# Mutating a minibinder against an AMP-activated protein kinase glycogen-binding domain-containing protein

The target is an AMP-activated protein kinase glycogen-binding domain-containing protein from the PVC group, possibly just one domain of it.

Target sequence: MKPLKQGKTKAAVEKSTRKTFLLTAAPGSEVYIAGTMNKWNPKQHKMKDTRNNGKYTITLMLPKGLYEYKFVVNGNWQVDPDCQNWVRNPMGTLNSIVNVD

Starting minibinder: MTFREFVLRNPNLQKVVRNIAHDYLGIDESASIDEVIKRLEELIIKDEKLINKLLSAKEPGEFYELLSKFAEEQ

Folding the sequences together gives this model.
């Protein structure tokens, strides 16, 4: 006999999801991701080009939600060129934005 | 514009200052943003060059780097 508890359905348990970020840049570049996920620390999350073909990736476990981010390529900040979603930050530049669901 | 005003208008900068305060001052998330800003302001208020650089930053991560470098030099 199943427990019959009313008021709570099969709601999904809140959990982190694997999110992979990808950037194409020249092989041999130094590439980081910074954003709301790491409180904008530009040295915390280095992306890797494991095949040395200019495809830099990082996979992060992120709670569901909205994230602002940018890439730092050889010290230069840029939005995600493959993402059409951006927001203006009050400092006068753009951040890329993604919803992790 | 003051350091306080600049930070309070930008949620991304509030995350930066909290991260710096945690890592370098040992202030955890229980402190209010006002307390965090006050503690950082007290450390930087006499450094006019640093304040000018902070208020001219275009990226949240530039703000992070400026503050973390200052904190490491202390």

All structures and binding effects below are computed estimates, and none has been tested in an experiment.

## Step 1: L13N

L13N, in helix 2 of the binder, underperformed the starting design by a wide margin in silico. The leucine had rested against the target's M91, and with asparagine the binder could no longer be placed reliably. Leucine and methionine make a natural hydrophobic pair, so a shorter, polar side chain probably left that surface poorly matched. The starting design remained the template, the best design so far and the base for the next mutation.

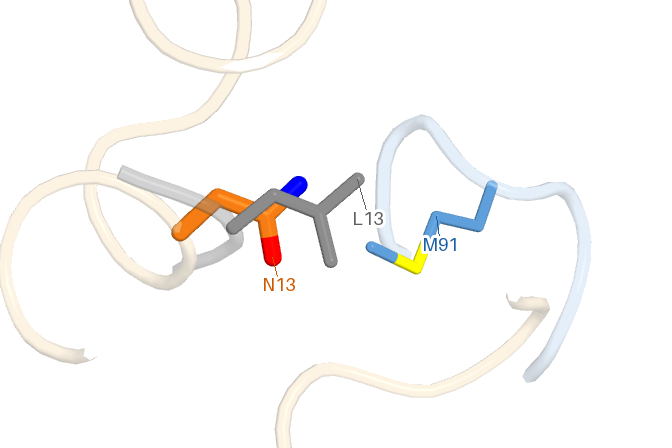
L13N beside the target's M91, with the old side chain in gray, the new one in orange and target residues in blue. The close-ups each come from a single predicted structure, whose polar contacts are dashed; only those that persist from model to model count as bonds in the text.

## Step 2: E59Q

Computed binding went down with E59Q. The glutamate, in the binder loop before helix 5, had lain against the target's K70, W77 and T93, with a salt bridge to K70 and a hydrogen bond to T93. Glutamine touched the same residues and hydrogen-bonded to both K70 and T93, but a neutral amide cannot form a salt bridge.

Since the two side chains are nearly identical in shape, the lost charge was the likely cause. A new salt bridge elsewhere, between the binder's E29 and the target's K39, did not make up the difference, and E59 was kept.

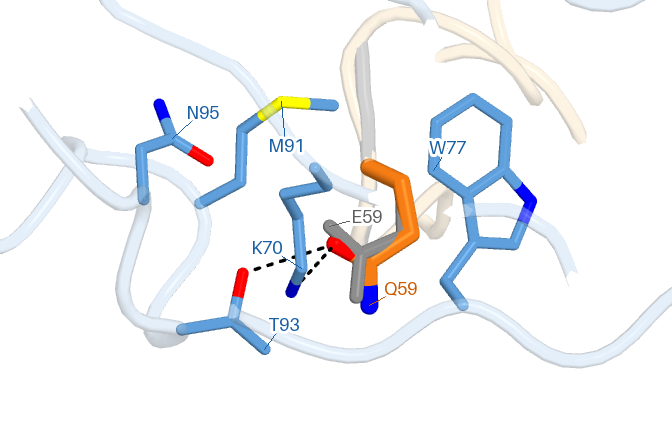
E59Q with the target's K70, W77, M91, T93 and N95.

## Step 3: N10Q

The predicted effect of N10Q was strongly negative. The asparagine, in the loop leading into the binder's helix 2, had touched the target's P90, whereas the glutamine variant had no dependable binding mode. Glutamine offers the same amide one methylene further out, which suggests that side-chain length mattered here, either for the fit against P90 or for the shape of the binder's own loop. The template was unchanged.

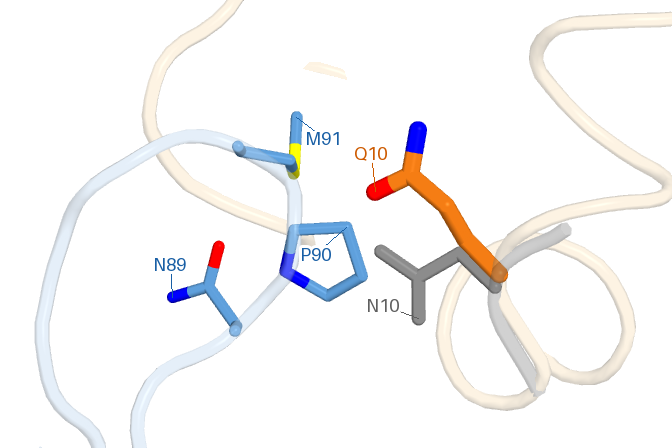
N10Q near the target's N89, P90 and M91.

## Step 4: P60V

P60V, at the start of the binder's helix 5, was inferior to the template by the score. The proline had contacted the target's W40 and M91, and with valine the position of the binder became uncertain. Valine is also small and nonpolar, so hydrophobicity alone was apparently not enough. Proline's ring sits well against aromatic side chains and restrains the backbone where a helix begins, and either property may have counted. P60 stayed.

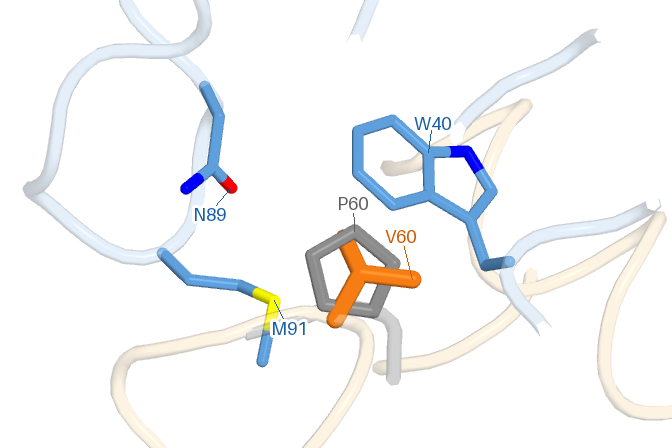
P60V with the target's W40, N89 and M91.

## Step 5: Y64H

The modelled interface improved with Y64H in helix 5. The tyrosine had leaned on the target's W40, N41 and P42 and made a hydrogen bond to N41. Histidine kept contact with the same loop residues but lost the hydrogen bond, which was evidently dispensable.

The contacts alone did not explain the gain, although a smaller aromatic ring may have sat more comfortably against this loop. The Y64H design became the new template.

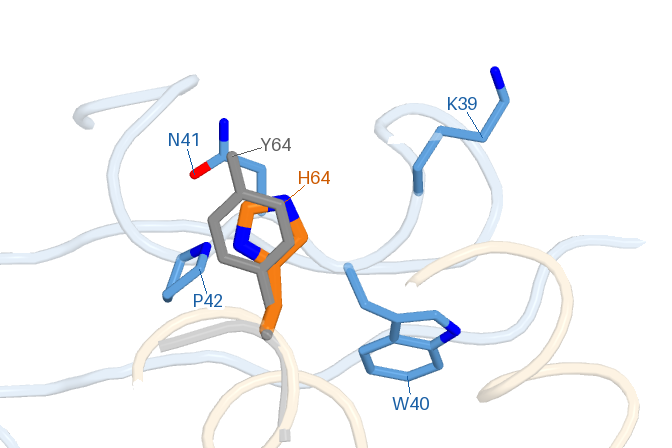
Y64H beside the target's K39, W40, N41 and P42.

## Step 6: K58Q

With K58Q, computed binding fell sharply relative to the Y64H template. This binder loop residue hydrogen-bonded to the target's T93 through its backbone, and the glutamine did the same, so the contacts gave no reason for the drop. Lysine's charge or long side chain may have supported the loop that presents E59, but that is conjecture. K58 was retained.

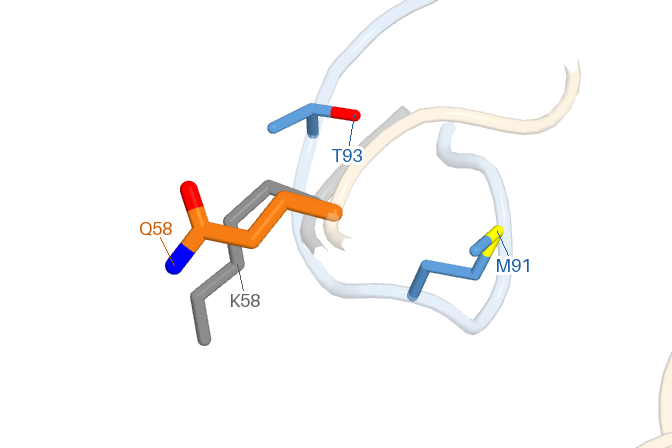
K58Q near the target's M91 and T93.

## Step 7: G61Y

G61Y left the design far inferior by the score and was discarded. The glycine, in the binder's helix 5, had only grazed the target's W40, P42 and W77, and the tyrosine variant yielded no trustworthy placement. Such light contact can look like an empty pocket waiting for a side chain. More likely, having no side chain let the helix approach the target closely, and a large ring got in the way.

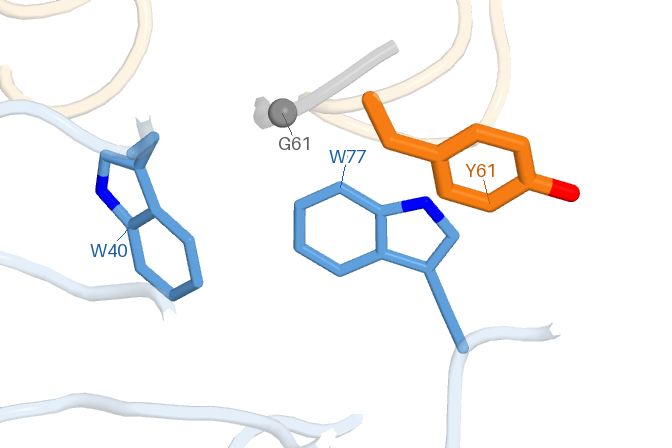
G61Y with the target's W40 and W77.

## Step 8: H64P

The modelled interface deteriorated badly with H64P. The histidine had covered the target's W40, N41 and P42, while the proline variant could not be positioned with any certainty. Proline removes the aromatic ring that tyrosine and histidine both supplied. It also lacks the backbone NH needed inside a helix, so unlike the proline at the start of helix 5, this one may have distorted it. H64 remained in the template.

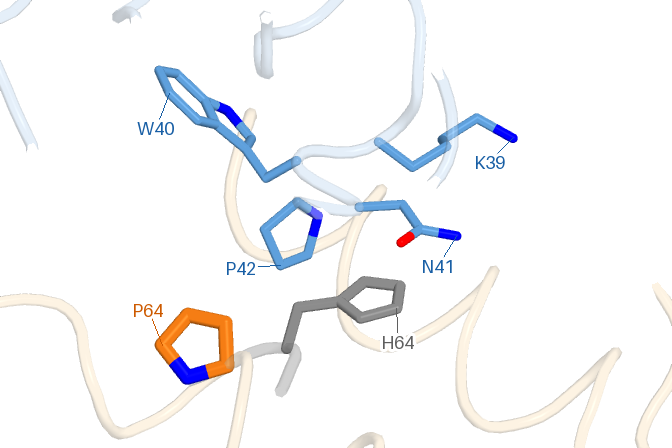
H64P, laid onto the earlier design's pose, with the target's K39, W40, N41 and P42.

## Step 9: N10W

N10W greatly underperformed the template in silico. Where asparagine had met the target's P90, tryptophan left no well-defined arrangement of the two proteins. An indole can stack favorably on proline, but only if it has room and the backbone points it the appropriate way. Together with N10Q, this suggested that the binder's loop could not accommodate anything larger than asparagine, so N10 stayed.

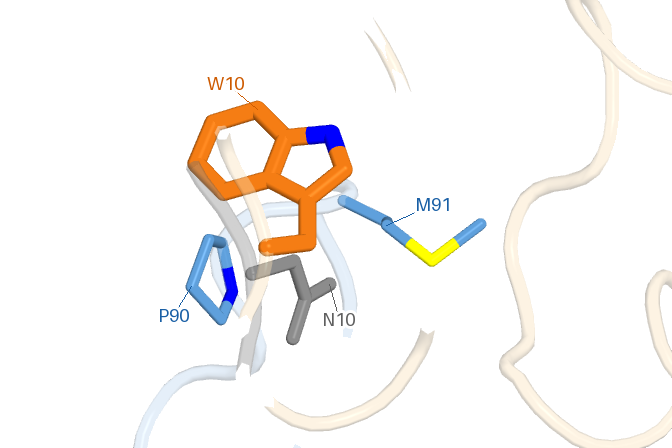
N10W near the target's P90 and M91.

## Step 10: E59R

For E59R, the predicted effect was negative and large. The glutamate's salt bridge to the target's K70, hydrogen bond to T93 and contact with W77 gave way to an unreliable model of the complex. Arginine would bring a longer, positively charged side chain up to a lysine. The series was consistent with charge complementarity, since the acid did best, the neutral amide worse and the base much worse. E59 was again kept.

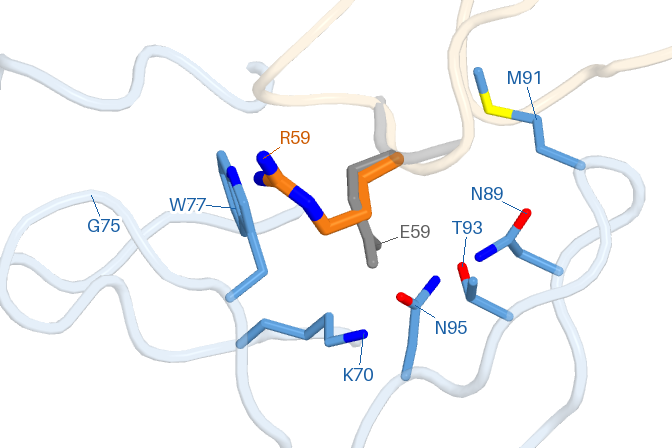
E59R, laid onto the earlier design's pose, with the target's K70, G75, W77, N89, M91, T93 and N95.

## Step 11: K58T

K58T lowered computed binding and was not carried forward. As with glutamine, the backbone hydrogen bond to the target's T93 survived, leaving the loss unexplained by the contacts. Both neutral replacements fell short of lysine, so a residue that meets the target through its backbone is not necessarily free to change.

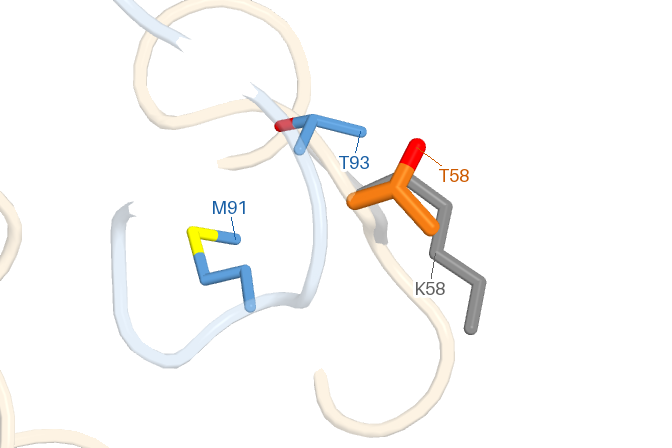
K58T near the target's M91 and T93.

## Step 12: L13R

By the score, L13R was markedly inferior to the template. Leucine's contact with the target's M91 was replaced by an uncertain binding mode. Arginine has a partly aliphatic stem, but it ends in a bulky charged group that is costly to bury against methionine. Like L13N, this pointed to a need for a nonpolar side chain, and the leucine stayed.

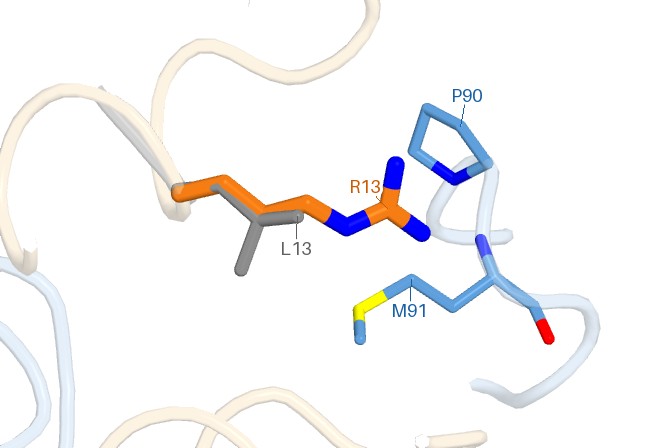
L13R, laid onto the earlier design's pose, with the target's P90 and M91.

## Step 13: N12V

Computed binding dropped steeply with N12V in the binder's helix 2. The asparagine had hydrogen-bonded to the target's W40 and E68 while also lying against W40, and the valine variant found no convincing position. An amide can both donate and accept hydrogen bonds, whereas valine's side chain can do neither. It probably left those target groups without a partner, and the mutation was dropped.

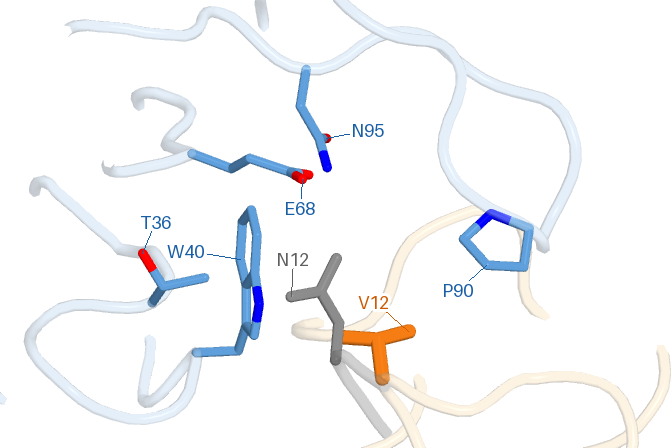
N12V with the target's T36, W40, E68, P90 and N95.

## Step 14: L13F

L13F also underperformed heavily in silico. Phenylalanine preserved the hydrophobic character of the leucine that touched the target's M91, yet the complex was no longer modelled reliably. With polar, charged and aromatic replacements all faring poorly, the position seemed to require leucine's size and shape as well as its nonpolar surface. The template kept L13.

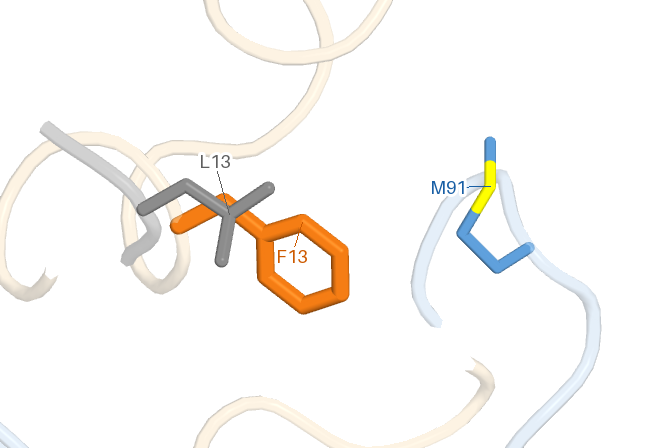
L13F beside the target's M91.

## Step 15: N19A

N19A, further along the binder's helix 2, outperformed the template in silico. Asparagine and alanine both touched the target's K39, so the contacts did not account for the improvement. Alanine favors helices much more than asparagine does and may have steadied this one, while its methyl group could still meet the lysine's aliphatic stem. The mutation was carried forward, making Y64H/N19A the template.

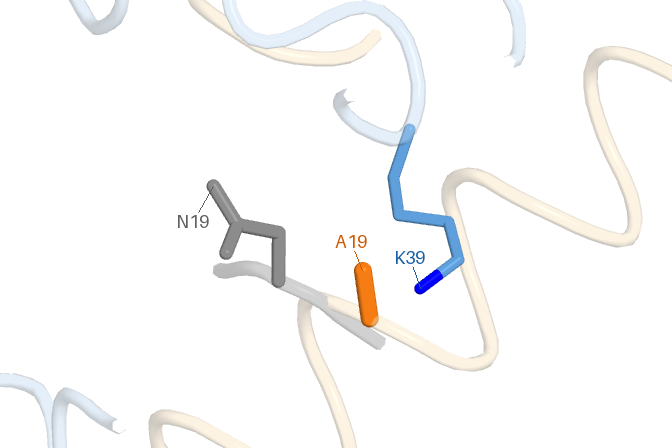
N19A beside the target's K39.

## Step 16: N10D

N10D left computed binding essentially unchanged from the Y64H/N19A template. Aspartate touched the target's P90 just as asparagine had. The two have nearly the same size and shape, and both can stabilize turns and helix starts. Set beside the large predicted losses with glutamine and tryptophan, this implied that geometry mattered more than charge here. With nothing gained, N10 was kept.

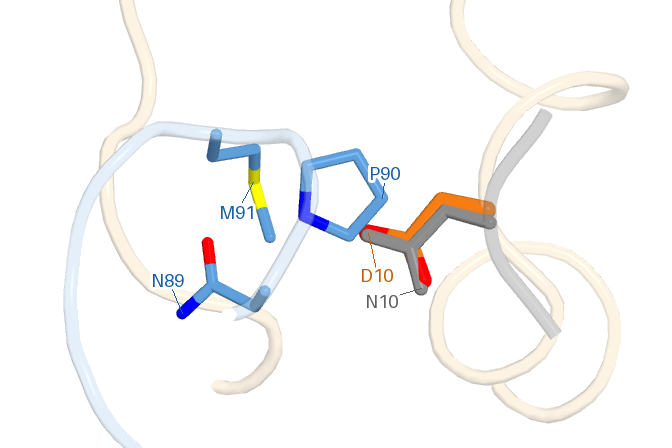
N10D near the target's N89, P90 and M91.

## Step 17: V17A

The predicted effect of V17A was neutral. Neither valine nor alanine at this position in the binder's helix 2 made persistent contact with the target, which probably explained why trimming the side chain mattered so little. The template retained V17.

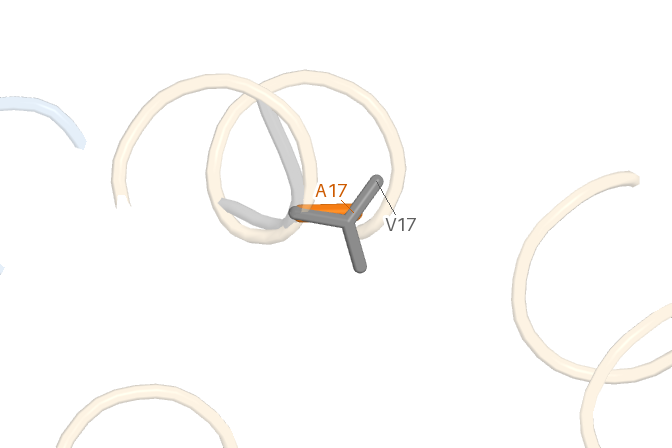
V17A, with no target residue close enough to be drawn.

## The resulting design

The best design overall was Y64H/N19A, which was far superior to the start by the score and had a confidently modelled interface.

Final sequence: MTFREFVLRNPNLQKVVRAIAHDYLGIDESASIDEVIKRLEELIIKDEKLINKLLSAKEPGEFHELLSKFAEEQ

Its model also showed contacts absent at the start. The binder's Y24 lay against the target's M1, K2 and P3, and its L25 against M1. Backbone hydrogen bonds joined the binder's D23 and E72 to the target's L4 and M1, respectively, and the binder's E65 formed a salt bridge with the target's K43. None of these could be assigned to either mutation alone.

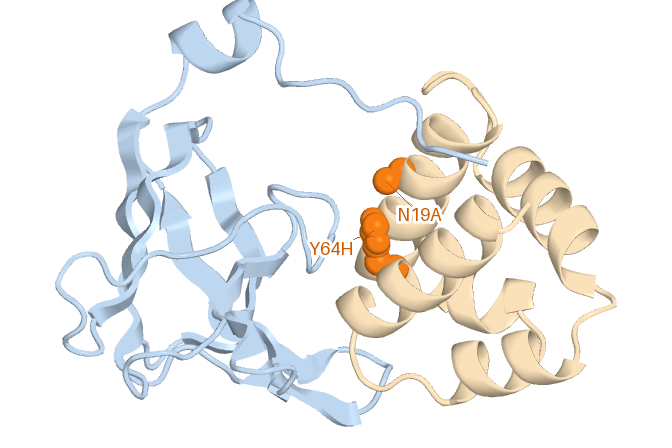
The final complex, with the target in pale blue, the binder in pale orange and the side chains of Y64H and N19A as orange spheres.

## What the predictions favor for this target

The predictions favor a close nonpolar fit around the target's W40 and M91, supplied by leucine at binder position 13 and proline at 60. The binder's F6 and V16 also touch this surface but were not varied. On the polar side, they favor asparagine at binder position 12 for the target's W40 and E68, and glutamate at 59 for its K70 and T93.

Elsewhere on the binder, the preferred residues are asparagine or aspartate at 10, alanine at 19, glycine at 61 and histidine at 64. Lysine is favored at 58 for reasons that remain unclear, while 17 tolerates either valine or alanine.

The models argue against extra bulk at binder positions 10, 13 and 61, polar or charged groups at 13, losing the hydrogen bonds at 12, removing or reversing the charge at 59, and placing proline within helix 5 at 64.